A leucine flanked by a lysine and a serine is the landmark of this site, a hydrophobic spot in polar surroundings. It belongs to the target, a DinB-like domain-containing protein from Bacteroidota.

Target sequence: MTDQEQHIKKNLEVLRNELDQLFDFFENGLDYHKMVYEFWNAKDILGHITFWHESFARNISDLGKGIKPKPLKGKLSEVNIQSVETTKNESIASLIKRLKEAQATIEEFIFDDTIDLIPYKKGSRDYSRSEHLEVVSHHIHKHLTDISKKYGTTKE

Starting binder, an 88-residue minibinder: MSEAEKLLKKAISLLEKAYKESKKEAIAVFEKYARYFVDNGDDDAAMLLLDKLEELPGDEDYDDDFKNTLSIYYIKLDFPGYGIFSNQ

Modelled complex:
């Protein structure tokens, strides 16, 4: 196993662990409409994570198929509004299914060494396979931390 | 108006002025105020300043320095803690 493959394997394991924690949280039958951020509740955050995970899956899948990917475009703020608005009316079960399917697609292509750099969003630099796994893992970790602060430390 | 909103209006004005001088100067102004907002938990203000930086070039393609700055702040605003992993 090359050093690059070793880093990809390690980062994929971290991502899987973050996803498992996210899935476990949403399987506990809590009130997921509790606000975590000023405008987003926990369920909105799940939709937001799913939306970005599908973008990663779509871009890496396109590259693996020899198709030029079309990363998300527009101001980051507008893309993030879209991420919640387009997922707002979906059930938690539906979002988890979409997220698992996106992860399966990522795992299908993440060891394909013909894939060098993957776009993230129009306007950013492109990321290696290992870097993109790190970025997505940190994204999920940050939201899990903020969710935990509201659900685990709030004594109102 | 909150302190963050007052400072954001000032930062936008300074960013626009700096961009007229150079992309390098605009990046320097952006990083100064975006770092301050992020450090103080004013992520909404940082996001709006990022929106302004993104729109200033108009139809012009971003050069590498612009892309690198945007990449850092796309991560900081959606993925706090990016960069604690050593990826050269």
């Amino acid at each position: 196993m090359t050093d690059q493959e070793q880093h990809i394997k390690k980062n994929l394991e971290v991502l899987r662990n973050e996803l498992d924690q996210l899935f476990d949280f949403f399987e506990n039958g809590l009130d997921y409409h509790k606000m975590v951020y000023e405008f987003w509740n926990a369920k909105d955050i799940l939709g937001h994570i799913t939306f970005w995970h599908e973008s990663f899956a779509r871009n890496i899948s396109d590259l693996g198929k020899g198709i030029k990917p079309k990363p998300l475009k527009g101001k980051l703020s507008e893309v993030n509004i879209q991420s919640v608005e387009t997922t707002k009316n979906e059930s938690i079960a539906s979002l988890i299914k979409r997220l698992k399917e996106a992860q399966a697609t990522i795992e299908e292509f993440i060891f394909d060494d013909t894939i060098d750099l993957i776009p993230y969003k129009k306007g950013s630099r492109d990321y290696s396979r290992s870097e993109h796994l790190e970025v997505v893992s940190h994204h999920i970790h940050k939201h899990l931390t903020d969710i935990s602060k509201k659900y685990g430390t709030t004594k109102e | 108006m909150s302190e963050a909103e007052k400072l954001l209006k000032k930062a936008i004005s300074l960013l626009e002025k700096a961009y007229k001088e150079s992309k390098k100067e605009a990046i320097a102004v952006f990083e100064k105020y975006a770092r301050y907002f992020v450090d103080n938990g004013d992520d909404d203000a940082a996001m709006l300043l990022l929106d302004k930086l993104e729109e200033l070039p108009g139809d012009e393609d971003y050069d590498d320095d612009f892309k690198n700055t945007l990449s850092i702040y796309y991560i900081k605003l959606d993925f706090p803690g990016y960069g604690i992993f050593s990826n050269q």

That leucine is the target's L76, and the binder meets it with M47, L50 and E54 from helix 3 and Y74 from helix 4. All structures and binding changes here come from computation, with no measurement to confirm them. Each candidate carries mutations in the binder and is compared with the baseline, the best design so far.

## Candidate 1

What happens with Y62->V, L77->F, D78->Q and N87->G, all in loops? Y62 rests on the target's G123, L77 grazes its L76, and D78 hydrogen-bonds to its N80 and lies against its H139. N87 has no lasting contact.

Prediction: A large loss, so the starting design stays the baseline. The binder finds no reliable placement, which leaves no new contacts to read and no way to single out a cause.

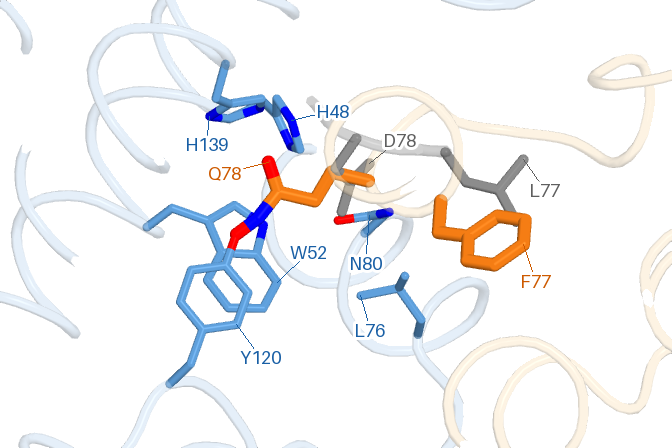
Binder mutations D78->Q and L77->F, with old side chains gray, new ones orange, and target residues including L76, N80 and H139 blue. Each close-up shows one of several predicted models, with close polar atoms joined by dashes; some don't hold up in repeat predictions, and the text doesn't count them.

## Candidate 2

How does the binder take E54->V, P80->E, I84->V and F85->H? E54, in helix 3, lies against the target's K75, hydrogen-bonds to the backbone of its L76 and forms a salt bridge with its K121. The others are loop residues without steady partners.

Prediction: The modelled interaction gets much weaker, and the candidate is dropped. Its position on the target is uncertain. Valine can supply neither the charge nor the side-chain hydrogen bond of E54, a plausible cause, though the loop mutations may contribute.

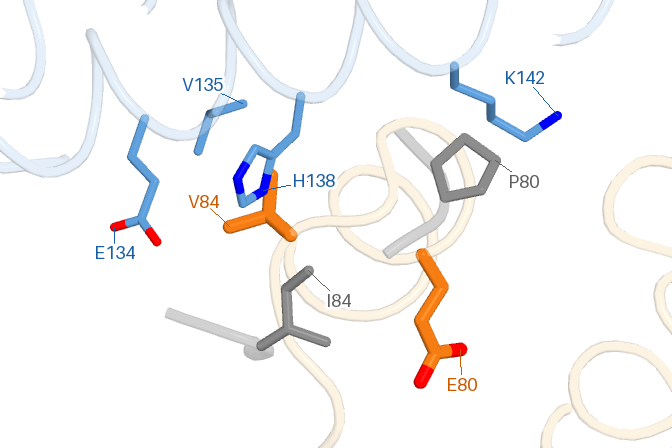
P80->E and I84->V, shown with target E134, V135, H138 and K142.

## Candidate 3

What follows from L70->H and F79->R? L70, in helix 4, sits against the target's G123, while the loop residue F79 makes no regular contact.

Prediction: The pair is predicted to diminish binding sharply, and the baseline stands. No dependable complex emerges. Both mutations replace hydrophobic side chains with polar ones, which might disturb the interface or the binder's own packing.

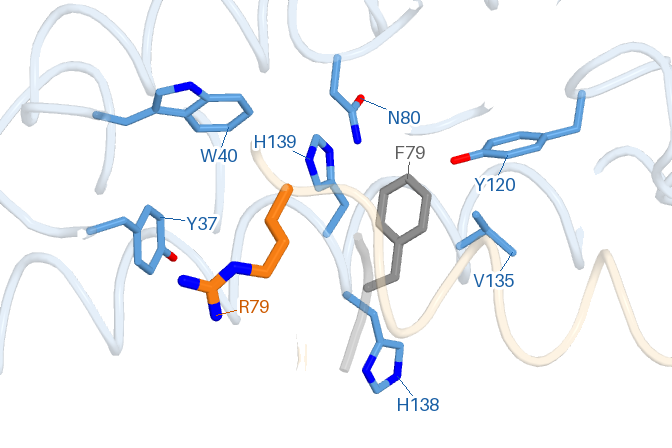
F79->R laid onto the baseline's pose, with target residues including Y37, W40 and H139.

## Candidate 4

Where do I75->P, F79->S, G81->P and Y82->R lead? I75, at the end of helix 4, touches the target's V135. The other three lie in the following loop and have no steady hold on the target.

Prediction: A large gain, and all four mutations enter the baseline. P75 packs against the target's Y120 as well as V135, S79 brushes its Y37, P81 meets its S77, and R82 forms a salt bridge with its E38.

Elsewhere, binder D43 pairs with target K142, and binder K67 contacts target S124 and makes a backbone hydrogen bond with R125. Binder D51 leaves target K75, and binder S71 lets go of target S124 and the R125 backbone. The prolines may stiffen the helix end and loop into a shape that fits, but the credit belongs to the set.

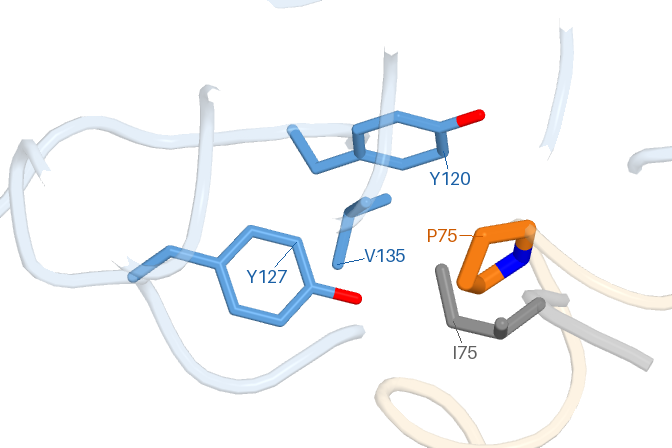
I75->P, shown with target Y120, Y127 and V135.

## Candidate 5

What is the effect of T69->V and D78->M? T69, in helix 4, has no steady partner. In the current baseline, the loop residue D78 lies against the target's H139 and H143, hydrogen-bonds to the latter and forms a salt bridge with its K142.

Prediction: The modelled interaction gets stronger, and both mutations are carried forward. M78 packs against the target's Y37, H139, K142 and H143, while V69 makes no lasting contact. The binder's P75 backbone now hydrogen-bonds to target H139, and S79 settles against target Y37 and W40, although the salt bridge from binder D43 is lost.

Flexible methionine probably fits among the rings and the lysine's hydrocarbon stem well enough to repay the lost polar bonds. V69 could also help from within the binder.

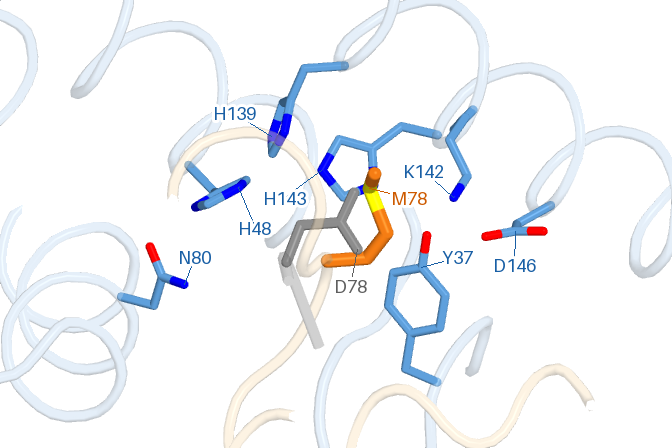
D78->M, shown with target residues including Y37, H139, K142 and H143.

## Candidate 6

How do V38->T, Y74->H, M78->A and R82->H fare? V38, in helix 2, has no steady contact. Y74 packs against the target's L76, Y120, K121 and S124 and hydrogen-bonds to K121. M78 lies among the target's Y37, H139, K142 and H143, and R82 touches its E38.

Prediction: Binding is predicted to fall steeply, so none is kept. The binder shifts. H74 loses target S124 and the hydrogen bond, A78 touches target W52 and bonds through its backbone to H48 and H139, and neither H82 nor T38 has a steady partner. Binder L50 and E54 lose their packing on target L76 and K75, respectively. Smaller side chains at 74, 78 and 82 likely leave the surface poorly filled.

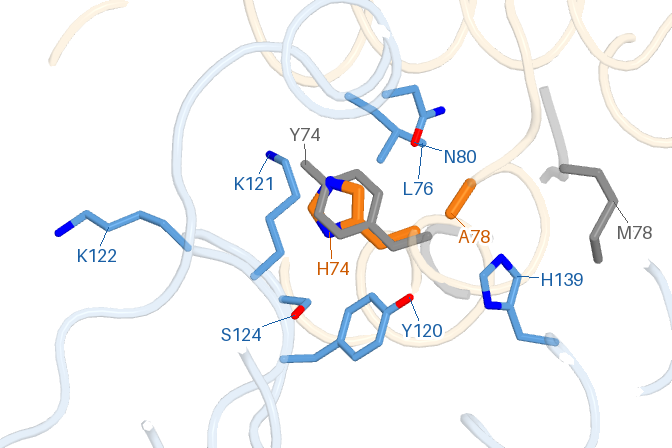
Y74->H and M78->A, shown with target residues including L76, Y120, K121 and H139.

## Candidate 7

What comes of E55->D and Y62->P? E55, in helix 3, forms a salt bridge with the target's K75, and Y62 rests on its G123.

Prediction: A loss, leaving the baseline in place. D55 keeps the salt bridge and also packs against target K75, whereas P62 has no steady contact. Since the charge pair survives, removing the tyrosine or constraining its loop seems the likelier cost.

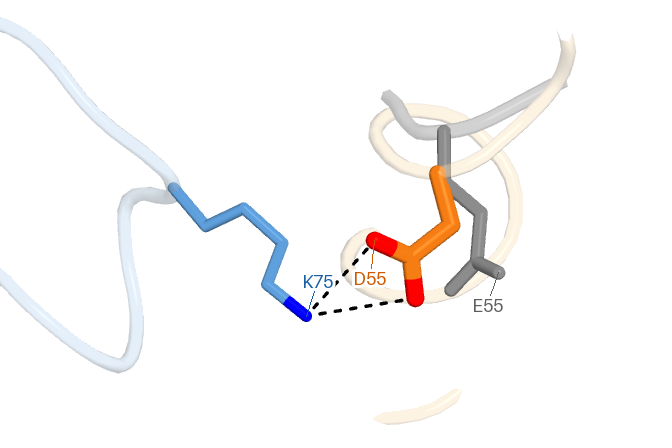
E55->D, shown with target K75.

## Candidate 8

What do E54->D, Y62->H, Y73->K and R82->F do together? E54 engages the target's K75, L76 and K121, and Y62 touches its G123. Y73, in helix 4, skims target L76, and R82 lies against target E38.

Prediction: They are predicted to diminish binding greatly and are discarded. No trustworthy arrangement is found. Aspartate keeps the charge at 54 but may be too short to reach the same partners, and phenylalanine offers no positive charge to target E38. Neither effect is isolated.

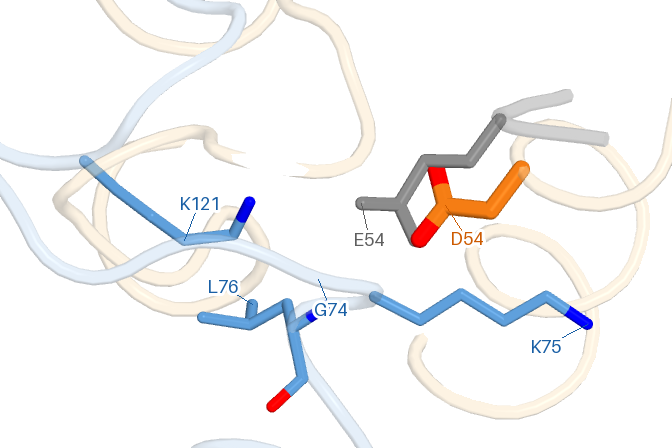
E54->D laid onto the baseline's pose, with target G74, K75, L76 and K121.

## Candidate 9

How does the interface respond to D51->S and S71->G? D51, in helix 3, is again touching the target's K75 and hydrogen-bonds to its S77. S71, in helix 4, packs against target R125 and Y127, with a backbone hydrogen bond to Y127.

Prediction: The modelled interaction becomes far weaker, and the baseline holds. S51 only grazes target K75 and S77, and G71 keeps just the backbone bond. Binder N68, P75 and S79 also lose links to target R125, H139 and W40, respectively. Losing an acid beside a lysine and placing flexible glycine in a helix could each loosen the fit.

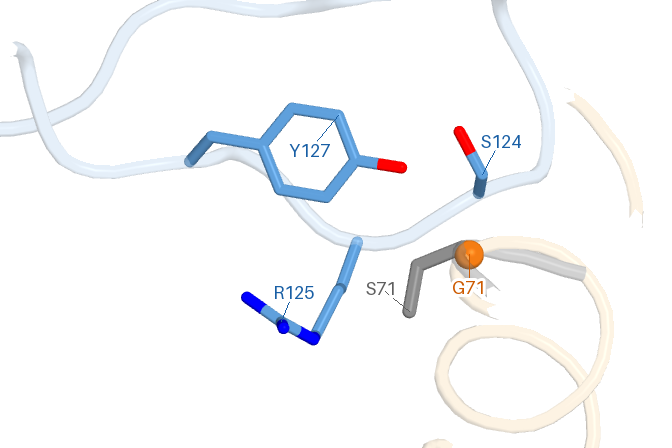
S71->G, shown with target S124, R125 and Y127.

## Candidate 10

What about M47->A, L50->E, P75->A and M78->I? In helix 3, M47 and L50 cover the target's L76, and M47 also touches its S77. P75 contacts target Y120, V135 and H139, while M78 meets target Y37, H139, K142 and H143.

Prediction: The result is a large loss, and the candidate is set aside. The binder has no convincing position. Shrinking M47 and putting a charge at 50 probably spoils the hydrophobic cover of target L76, though the changes at 75 and 78 could matter too.

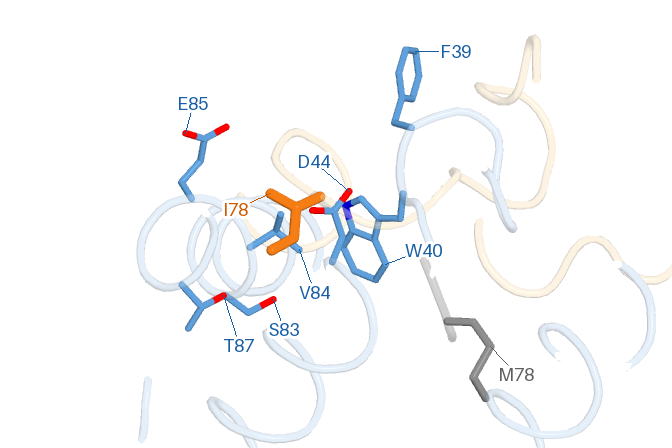
M78->I laid onto the baseline's pose, with target residues including F39, W40 and V84.

## Candidate 11

What results from the loop mutations D59->E and Y62->P? D59 has no regular partner, and Y62 lies against the target's G123.

Prediction: Modelled binding weakens greatly, so neither is retained. E59 has no steady contact, and this time P62 does touch target G123. Binder D43 regains its salt bridge to target K142, and D51 bonds to the backbone of target L76 and S77. However, binder L50, E54 and P75 lose contacts with target L76, K75 and H139, respectively.

Both candidates with P62 lose ground whether or not it reaches the target, hinting that loop shape matters. The local contacts do not explain the size of this drop.

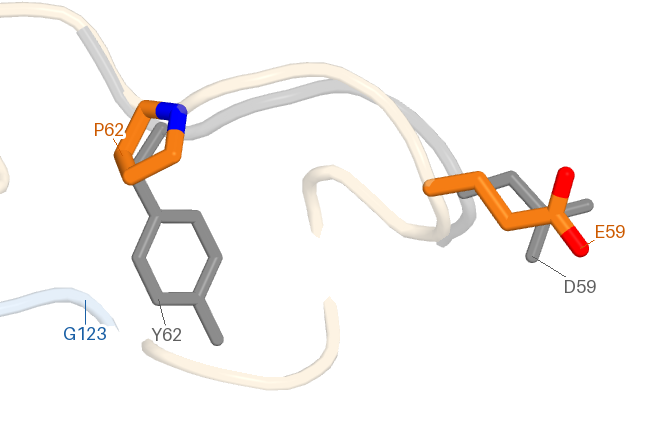
Y62->P and D59->E, shown with target G123.

## Candidate 12

How do K67->S and L70->M play out in helix 4? K67 lies along the target's S124 and R125, sharing a backbone hydrogen bond with R125. L70 now rests on target S124.

Prediction: This pair is predicted to diminish binding, and the baseline is unchanged. S67 keeps its contacts with target R125 but loses S124, which M70 still touches. Binder Y62 gains packing on target K122, as do F66 and Y74 on target G123. Yet binder N68 and Y74 lose their hydrogen bonds to target R125 and K121, suggesting that the extra packing does not make up for them.

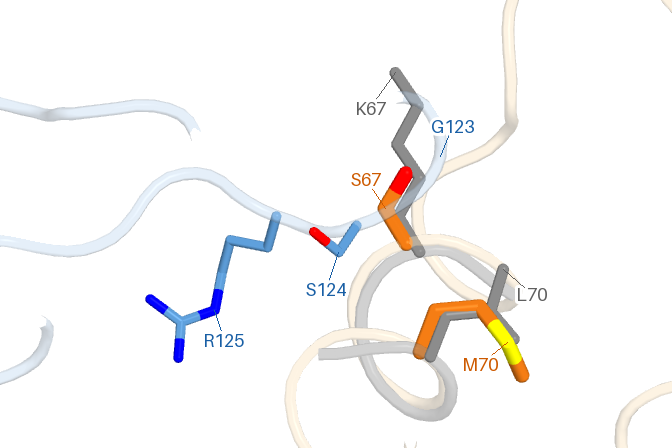
K67->S and L70->M, shown with target G123, S124 and R125.

## Candidate 13

What is the outcome of N68->K and L70->F, both in helix 4? N68 hydrogen-bonds to the target's R125, and L70 sits against its S124.

Prediction: A heavy loss, and neither mutation goes forward. The complex cannot be placed with confidence. Lysine would bring a positive charge close to the target's arginine, and phenylalanine may fit poorly against that loop.

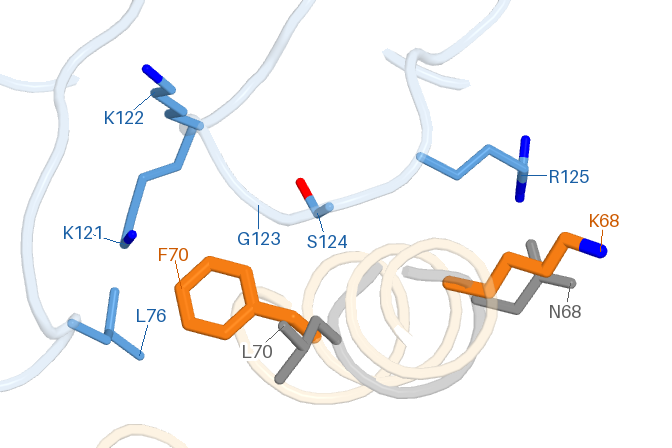
L70->F and N68->K laid onto the baseline's pose, with target residues including G123, S124 and R125.

## Candidate 14

Where do L70->I, Y73->H, Y74->W and R82->E leave the design? L70 touches the target's S124, Y73 skims its L76, and R82 meets its E38. Y74 lies among target L76, Y120, K121 and S124, hydrogen-bonding to K121.

Prediction: The modelled interaction is much weaker, so the baseline remains. No reliable binding geometry appears. Tryptophan, like histidine earlier, lacks tyrosine's hydroxyl and shape, and glutamate at 82 could repel target E38. Any of the four may contribute.

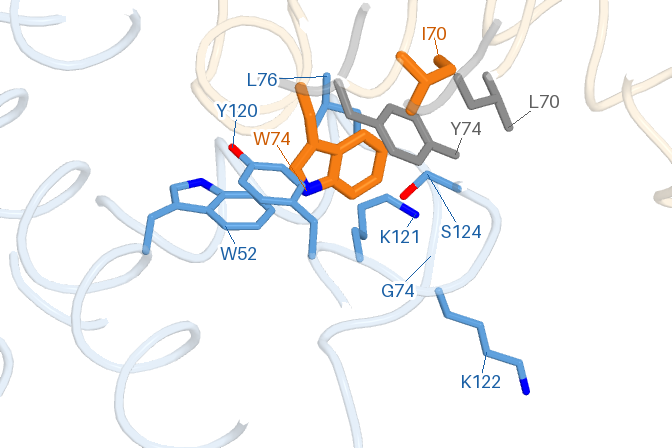
Y74->W and L70->I laid onto the baseline's pose, with target residues including L76, Y120, K121 and S124.

## Candidate 15

What happens to helix 4 with S71->P and Y73->G? S71 contacts the target's R125 and Y127, and Y73 lightly touches its L76.

Prediction: A large loss in expected binding, and both mutations are rejected. The binder's placement is unresolved. Proline and glycine each tend to destabilize the body of a helix, so they may disrupt the support for Y74.

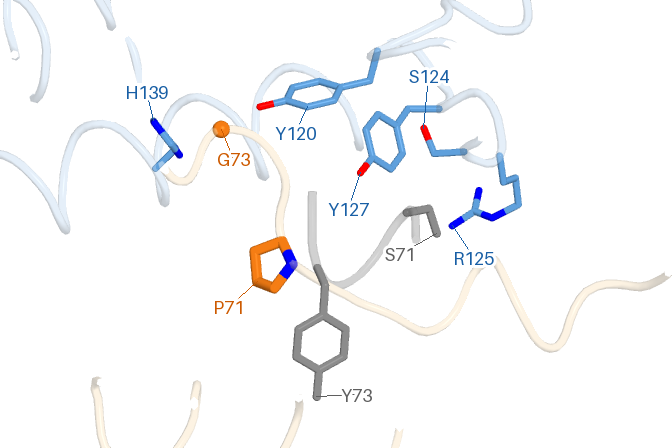
S71->P and Y73->G laid onto the baseline's pose, with target residues including Y120, R125 and Y127.

## The resulting design

The best design is candidate 5, combining T69->V, I75->P, D78->M, F79->S, G81->P and Y82->R. It shows a large predicted gain over the start, and its interface is modelled with confidence.

Final sequence: MSEAEKLLKKAISLLEKAYKESKKEAIAVFEKYARYFVDNGDDDAAMLLLDKLEELPGDEDYDDDFKNVLSIYYPKLMSPPRGIFSNQ

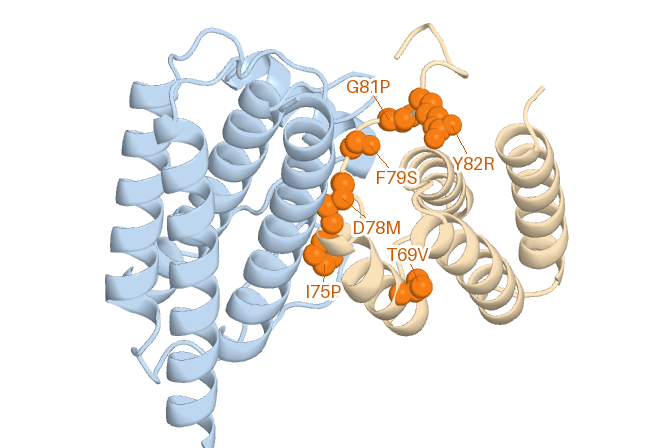
The whole final complex, with the target pale blue, the binder pale orange and side chains that differ from the start as orange spheres.

## What this target wants

Because the mutations come in groups, these preferences are inferences. On binder helix 3, the predictions favor hydrophobic M47 and L50 over target L76, beside acidic D51, E54 and E55 facing target K75. Glutamate at 54 also reaches target K121.

Along the target loop from Y120 to Y127, they favor keeping the binder's aromatic Y62, long K67, hydrogen-bonding N68, aliphatic L70 and small S71, with tyrosine at 74 for both packing and a hydrogen bond. The predicted gains come with proline at 75 against target Y120 and V135, flexible methionine at 78 among target Y37, H139, K142 and H143, small S79, rigid P81, and positively charged R82 near target E38.

The predictions argue against shortening or neutralizing the acids at 51 and 54, putting charge against target L76, or facing target R125 or E38 with a like charge. They also disfavor the replacements tried for L70 and Y74, proline at 62, and proline or glycine within the body of helix 4.